The target is a RelE family toxin from a type II toxin-antitoxin system of Nocardiaceae.

Target sequence: MTPNRYSVTFTSSAKRDLKKIAKHDRKLATDLLDFAENLGGNPRPHGCTKLTDREGYRVRFGDFRILYLVLDKEVEVHVFRVGDRKEVY

Starting antibody Fv, numbered sequentially along each chain: VH: EVKLEESGGGLVQPGGSMKLSCAASGFAFSYHRINWVRQSPEKGLEWVAEILPTLLGDAIYYAESVKERFTILRDDSKSSVYLQMNSLRAEDTGIYYCSRKLVVLSDGGYLYMGVWGAGTTVTVSS VL: DIQMTQSPTSLSASVGETVTITCRTSENINNKLTWYQQKQGKSPQVLVYNAANLADGVPSRFSGSGSGTQYSLKINSLQPEDFGTYYCQHNYGPVYTFGGGTKLEIK

Modelled complex:
């Protein structure tokens, strides 16, 4: 039995975040993109944290955080922020 | 099923040109980087080039041995990557693979070349 | 570019023996090293990532170790299906370099 994979999309804000990171380190930005897209295979991986003041989750990649929504009915992951932990609150 | 399939190899004379294709399926191609890696008996595996997702700009990296002779290109509408090879030399002979990195989510992430095609053979000989 | 020196270049061993393959790097790669196995006529397959972590489905007789500029792949209790070529690769920096490979032949 093949497990269901969630479709991963990026908001305009998340895309701007990634492009900003890419201006200084394109390999890092690409690693973050690959990691975020892989959430489609496991939207609630070990180490994800549910956000307290809004809907969604965050996961850690080094000093960076990826913030996203999991829409289980739609089978979708929506990434809405990517950034250094100090900048994503 | 995630798949990569190379094509376009064959016999070519030194100084000639050849274009390889890598067709991808089973994943969101536009969000992923793709690599070319070649293999010969003399050198083993040798990384050739990487193209990053279009979203992040036209970031392309080449091994020094192929720089200015090879061009990597992507066409997201066809889920394909190409390798245009010019000014070919005998030492460019080998099996050419395209490869996609996979991500391990634990421990803050790690990437390795986890999806490979079967390869296409390029022979540069008179 | 980071130089990768893999040894030995070739190795013959009997089933049941333990073998070790080494990979030295010209600079510290912070454990960003991957080991691949390639069987004759097939594309490479990952064995070990991040220096010491086994990939899914890899038998526990394989182990990776090392840090800094020196890394090792150990195969305990060698089996006939372990015949093939082994490569290290660093994942540190904008270009990627493979070791020269180790051809493992079963006596």
């Amino acid at each position: 039995m093949t497990p269901n994979r969630y479709s991963v999309t990026f908001t305009s804000s998340a895309k701007r975040d990634l492009k900003k990171i890419a201006k200084h380190d394109r390999k890092l930005a690409t690693d973050l993109l690959d990691f975020a897209e892989n959430l489609g295979g496991n939207p609630r991986p070990h180490g994800c944290t549910k956000l307290t003041d809004r809907e969604g989750y965050r996961v850690r990649f080094g000093d960076f955080r990826i913030l996203y929504l999991v829409l289980d009915k739609e089978v979708e992951v929506h990434v809405f922020r990517v950034g250094d932990r100090k900048e994503v609150y | 099923e995630v798949k990569l399939e190379e094509s376009g190899g064959g016999l070519v004379q030194p100084g000639g040109s050849m274009k390889l294709s890598c067709a991808a399926s089973g994943f969101a191609f536009s969000y992923h980087r793709i690599n070319w890696v070649r293999q010969s008996p003399e050198k083993g595996l040798e990384w050739v080039a990487e193209i990053l997702p279009t979203l992040l700009g036209d970031a392309i990296y080449y091994a020094e041995s192929v720089k200015e002779r090879f061009t990597i290109l992507r066409d997201d509408s066809k889920s394909s990557v190409y390798l245009q090879m010019n000014s070919l030399r005998a030492e460019d002979t080998g099996i050419y693979y395209c490869s996609r990195k996979l991500v391990v989510l634990s421990d803050g992430g790690y990437l390795y070349m986890g999806v490979w095609g079967a390869g296409t053979t390029v022979t540069v000989s008179s | 570019d980071i130089q990768m020196t893999q040894s030995p270049t070739s190795l013959s061993a009997s089933v049941g023996e333990t073998v070790t393959i080494t990979c030295r790097t010209s600079e510290n790669i912070n454990n960003k090293l991957t080991w691949y196995q390639q069987k004759q006529g097939k594309s490479p397959q990952v064995l070990v990532y991040n220096a010491a972590n086994l990939a899914d489905g890899v038998p526990s007789r394989f182990s990776g170790s090392g840090s800094g500029t020196q890394y090792s792949l150990k195969i305990n209790s060698l089996q006939p299906e372990d015949f093939g070529t082994y490569y290290c690769q660093h994942n540190y920096g904008p270009v990627y370099t493979f070791g020269g490979g180790t051809k493992l032949e079963i006596k």

All structures and binding outcomes here were computed, not measured.

The first variant carried heavy L55Q/A59D/L105S. In the starting design, heavy L55 lay against target K15 and K19, A59 against target R26, and L105 against target F35, N38 and P45. Predicted binding was much weaker, and no reliable pose emerged. Replacing nonpolar side chains with polar ones probably cost packing.

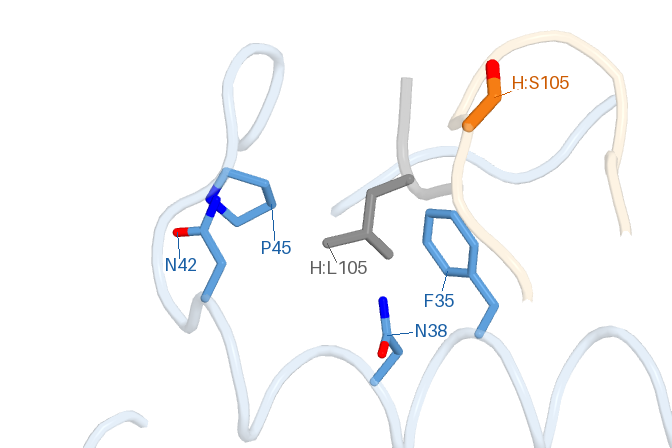
Heavy L105S, laid onto the earlier pose, near target F35, N38 and P45 (old side chain gray, new orange, target blue). In every panel, a dashed line is a polar contact in that particular model; the text goes by what most predictions agree on, which may be fewer bonds.

Heavy L52F/L55M/L111V exchanged leucines for other hydrophobic residues. Heavy L52 had touched target R26 and T30, L55 target K15 and K19, and L111 target D31 and D34. The variant underperformed badly in silico, with no dependable pose, suggesting that shape mattered as well as hydrophobicity.

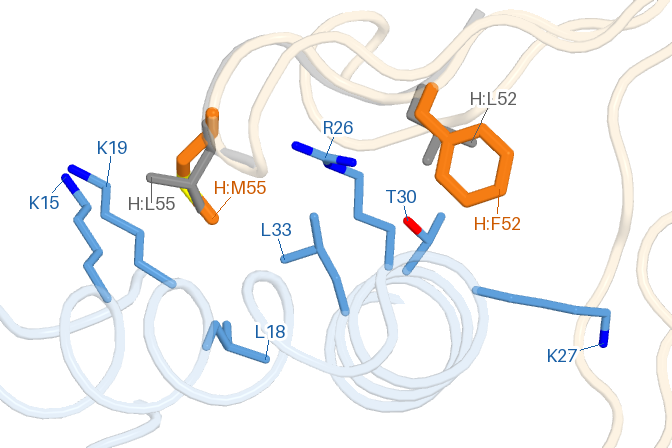
Heavy L55M and L52F with target K15, K19, R26 and T30.

Next came heavy P53S/L105T/G108F. Heavy P53 rested on target T30 and L33, L105 covered target F35, and G108 grazed target R60, F61 and G62. A large predicted loss followed, and the pose was uncertain. Serine may have loosened CDR-H2, or phenylalanine crowded the tip of CDR-H3.

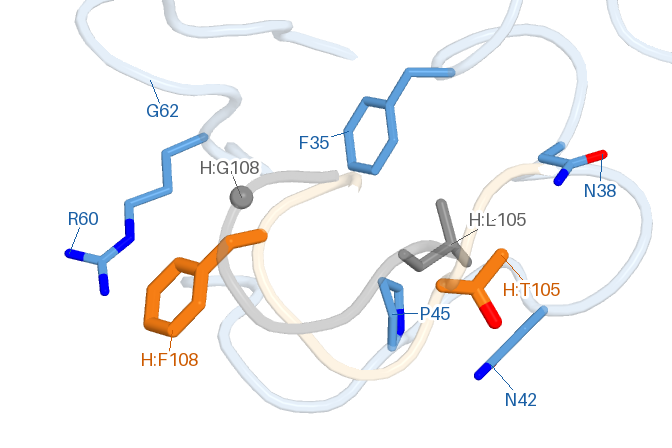
Heavy L105T and G108F with target F35, N38, R60 and G62.

Heavy A28K/L56W was combined with light P94D. Heavy A28 only brushed target E37, heavy L56 nestled among target L18, A22, A29, T30 and L33, and the light P94 backbone hydrogen-bonded to target K27. Predicted binding was essentially unchanged, so the starting design remained the current lead. Heavy K28 and light D94 formed salt bridges with target E37 and K27, respectively, while heavy W56 filled much of the leucine's site and hydrogen-bonded to target T30. Losses elsewhere, including the salt bridge from heavy R33 to target D34, may have offset these additions.

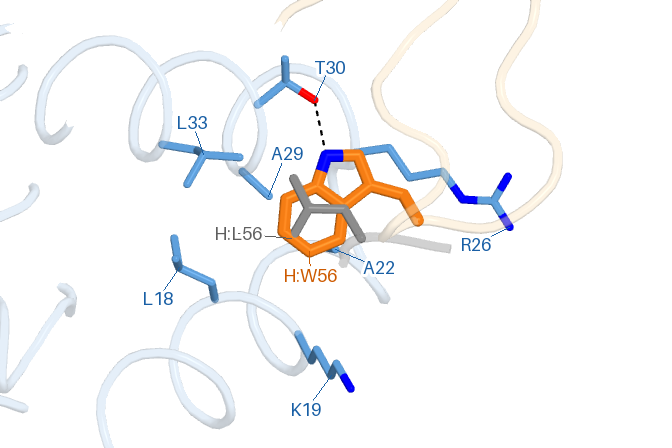
Heavy L56W with target L18, A22, R26, T30 and L33.

Heavy Y31E/H32R came with light K32L. Heavy Y31 had covered target F10, L33 and E37, heavy H32 hydrogen-bonded to that glutamate, and light K32 made no lasting contact. This variant was predicted to bind worse. Heavy E31 hardly reached the target, while heavy R32 lost the hydrogen bond and approached the positive target R5. Lost aromatic packing and charge repulsion were plausible causes.

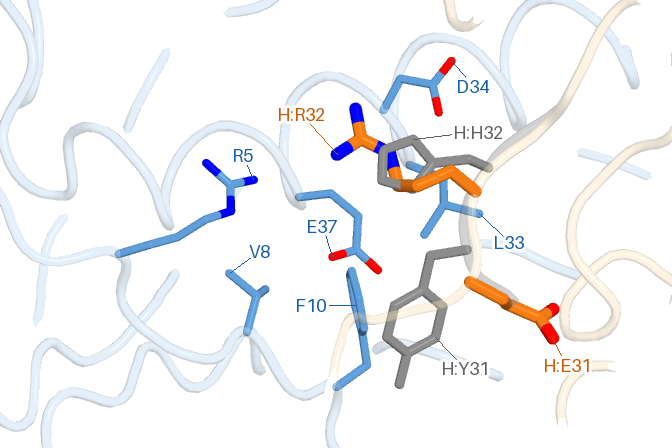
Heavy Y31E and H32R with target R5, F10, L33 and E37.

Heavy L56F/A59W/L111Y put aromatic rings at the positions facing target L18 and its neighbors, R26, and D31 and D34, respectively. The result was a predicted loss. Heavy F56 and W59 reached no new partners. Heavy Y111 hydrogen-bonded to target D31 but left D34, and heavy V103 stopped packing against target N38. The added bulk may have unsettled CDR-H3.

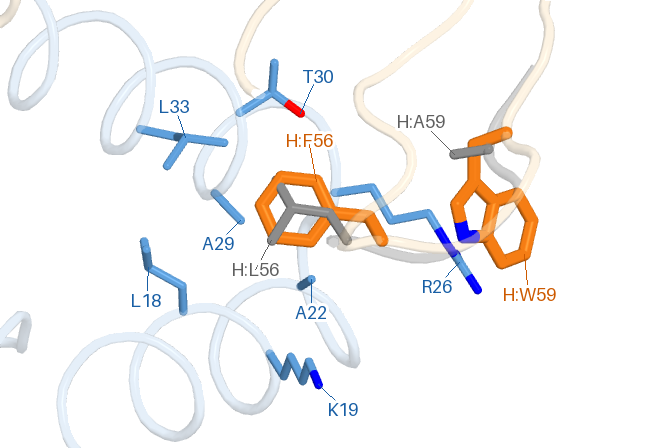
Heavy L56F and A59W with target L18, A22, R26 and L33.

In heavy Y31W/R33S/L56E, the original residues were the tyrosine over target F10, an arginine salt-bridged to target D31 and D34, and the leucine beside target L18. Predicted binding fell sharply, leaving no credible pose. Removing the salt bridges and placing a charge in a nonpolar pocket were both likely liabilities.

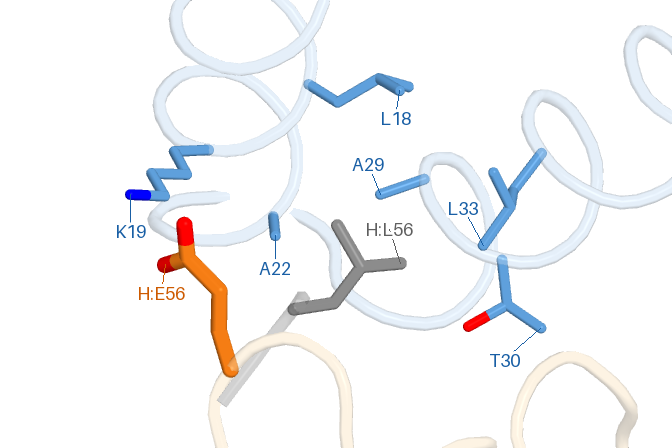
Heavy L56E with target L18, A22, A29 and L33.

Heavy L56D/D58I/G108S altered the same pocket leucine, along with D58, which skimmed target R26, and the glycine near target G62. It was predicted to bind far worse and found no convincing pose. Burying aspartate would mean stripping away its water with little compensation.

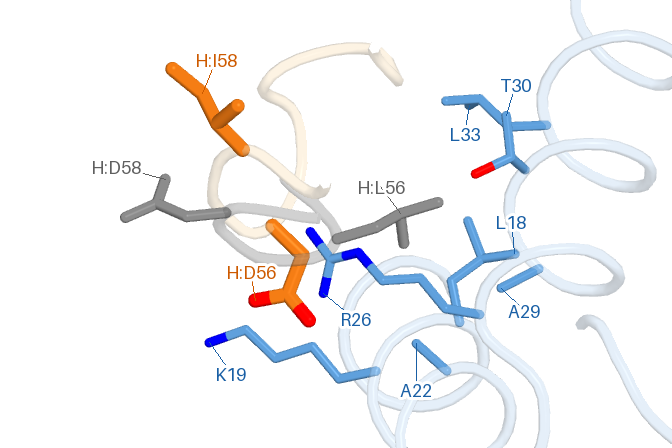
Heavy L56D and D58I with target L18, R26 and L33.

Heavy L55P/G109Q was paired with light Y96T. Heavy L55 leaned on target K15 and K19, heavy G109 lightly touched target F35 and F61, and light Y96 hydrogen-bonded to target K27. The variant greatly underperformed in silico, its placement unresolved. Proline might have distorted CDR-H2, and threonine was probably too short to reach the target lysine.

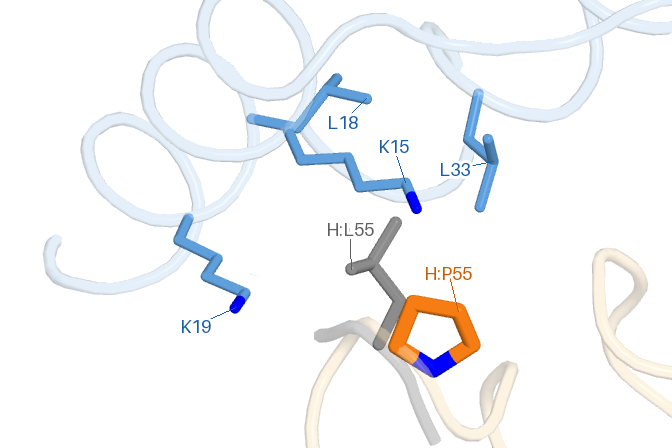
Heavy L55P, laid onto the earlier pose, with target K15 and K19.

Heavy L56A/D58E/G108S returned to the pocket leucine and the marginal contacts near target R26 and G62. Predicted binding was far weaker, without a trustworthy pose. Alanine would have left the pocket underfilled, although the accompanying serine could also have contributed.

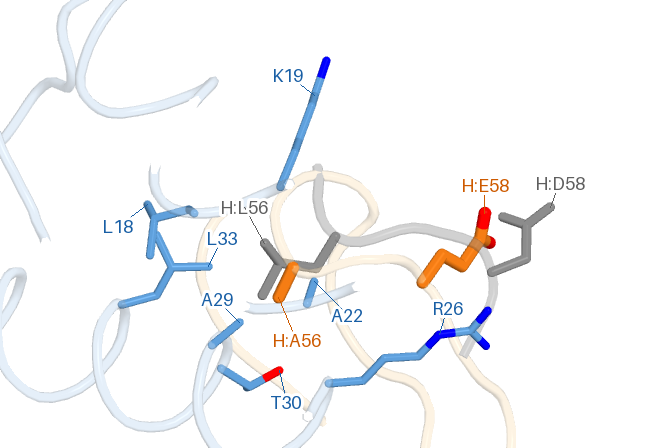
Heavy L56A and D58E with target L18, A22, R26 and L33.

Heavy L55F/L56K/V103N replaced both leucines at the CDR-H2 tip, near target K15, L18 and K19, and a valine contacting target D34, F35 and N38. The predicted loss was large, and no pose could be assigned reliably. Lysine presumably suited neither the nonpolar pocket nor its positively charged rim.

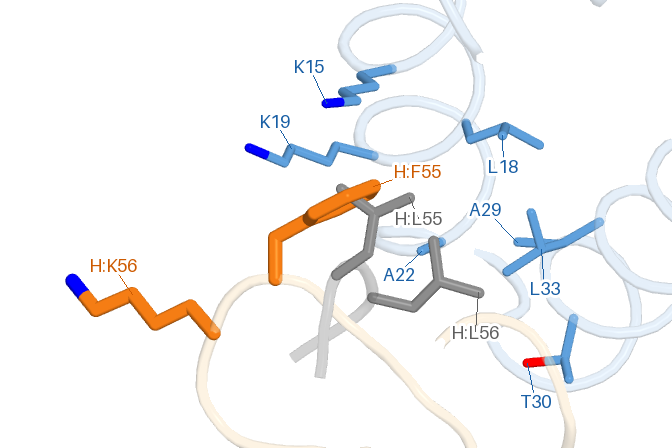
Heavy L56K and L55F, laid onto the earlier pose, with target K15, L18, K19 and L33.

Heavy L111F was joined by light N30Y/N91Q. Heavy L111 lay across target D31 and D34, whereas neither light residue touched the target consistently. Predicted binding was much stronger, and this variant became the current lead. Heavy F111 kept both contacts and reached target F61, while the light substitutions stayed clear of the target. Aromatic packing was the likeliest explanation, though indirect light-chain effects could not be excluded. The earlier tyrosine had not reached target F61, perhaps because its hydroxyl favored target D31.

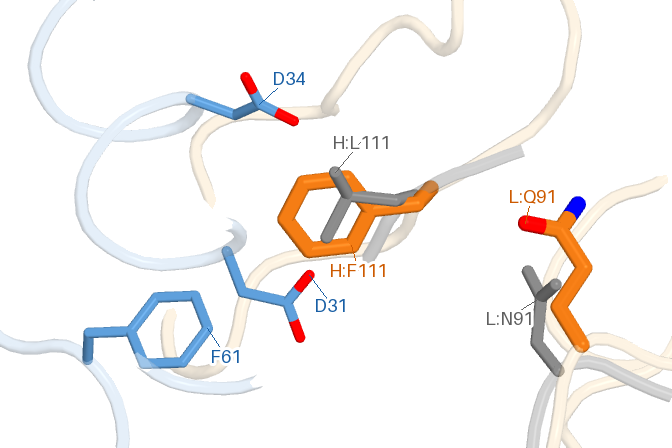
Heavy L111F and light N91Q with target D31, D34 and F61.

Heavy L105M/G108N and light Y92L were added to that lead. Heavy L105 now contacted target F35, N38, L39 and P45, heavy G108 grazed target R60 through G62, and light Y92 had no persistent partner. The variant outperformed its parent in silico and became the current lead. Heavy M105 kept all but the proline contact. Heavy N108 hydrogen-bonded to the target G62 backbone, as did the backbone of heavy D107, although light P94 lost its bond to target K27. Better anchoring of CDR-H3 may have accounted for the gain.

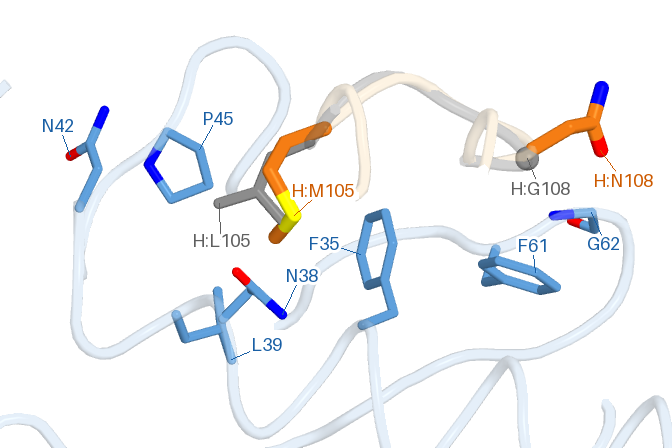
Heavy L105M and G108N with target F35, N38, L39 and G62.

Heavy A28G/D107R/G109A was built on the new lead. Heavy D107 formed a salt bridge with target R60 and backbone hydrogen bonds with target F61 and G62, while heavy A28 and G109 sat loosely near target E37 and F61, respectively. A large predicted loss resulted. Heavy G28 gained a backbone bond to target E37 and heavy A109 pressed against target F61, but heavy R107 retained none of the aspartate's bonds. Charge reversal beside target R60 probably outweighed the additions.

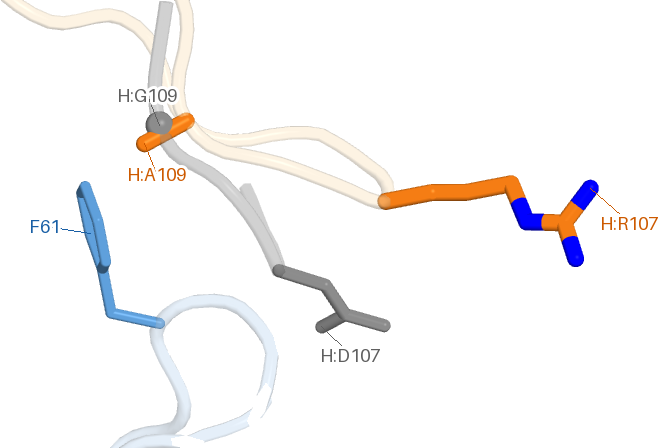
Heavy D107R and G109A near target F61, with the old binder laid onto the new pose.

Heavy H32N/R33S/D107Q changed the partners of target E37, D31 and D34, and R60, respectively. This variant was predicted to bind much worse, and its pose was unreliable. Neutral replacements could not preserve the salt bridges, which likely helped orient the antibody.

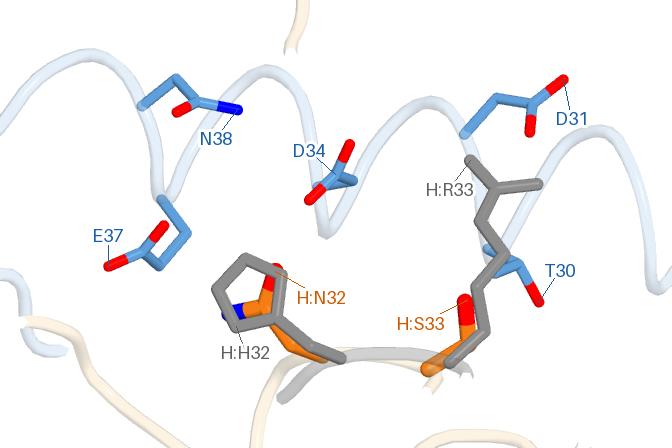
Heavy H32N and R33S with target D31, D34 and E37.

Heavy Y31R/L56M/S106V altered the tyrosine over target F10, the pocket leucine, and a serine at the edge of target F35 and R60. Predicted binding was far weaker. Heavy R31 formed a salt bridge with target E37, but heavy H32 lost its hydrogen bond there. Heavy M56 no longer reached target L18 or A22, and heavy V106 remained peripheral. Poorer filling of the pocket was one likely cause.

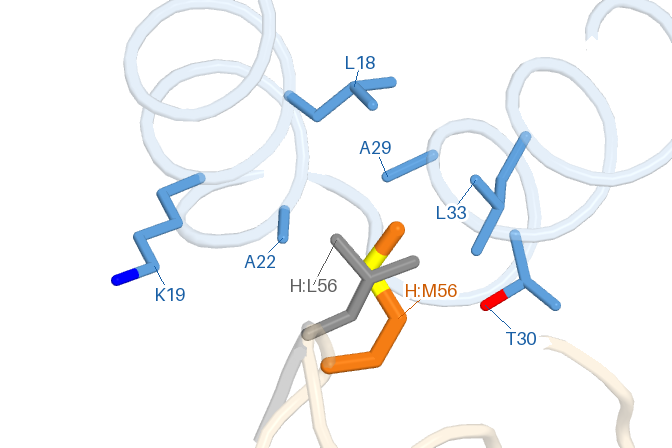
Heavy L56M with target L18, A22, A29 and L33.

The best design overall carried heavy L105M/G108N/L111F and light N30Y/N91Q/Y92L. It had a confidently modelled interface and was predicted to bind far better than the start.

Final sequence: VH: EVKLEESGGGLVQPGGSMKLSCAASGFAFSYHRINWVRQSPEKGLEWVAEILPTLLGDAIYYAESVKERFTILRDDSKSSVYLQMNSLRAEDTGIYYCSRKLVVMSDNGYFYMGVWGAGTTVTVSS VL: DIQMTQSPTSLSASVGETVTITCRTSENIYNKLTWYQQKQGKSPQVLVYNAANLADGVPSRFSGSGSGTQYSLKINSLQPEDFGTYYCQHQLGPVYTFGGGTKLEIK

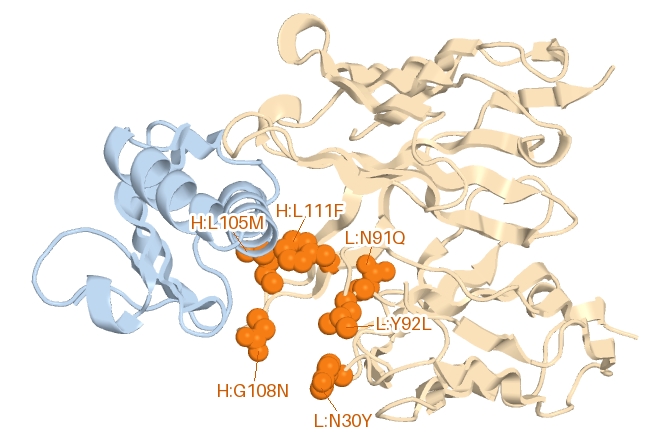
The final complex, with the target pale blue, the binder pale orange and the substituted side chains as orange spheres.

Although no substitution was tested alone, the predictions favored nonpolar packing against the target's helices, supported by complementary charges. The pocket formed by target L18, A22, A29, T30 and L33 suited leucine at heavy 56, flanked by heavy L52, P53 and L55. Tryptophan appeared tolerable there, whereas charged or small residues accompanied large predicted losses. Heavy Y31 covered target F10 and L33, while heavy H32, R33 and D107 supplied polar partners for target E37, the D31 and D34 pair, and R60, respectively.

In CDR-H3, the predictions favored phenylalanine at heavy 111 against target F61, hydrophobic residues at heavy 103 and 105 over target F35, and asparagine at heavy 108 for the target G62 backbone. They argued against neutralizing or reversing the charges at heavy 33 and 107, adding bulk that reached no new partner, or trading established packing for an extra salt bridge.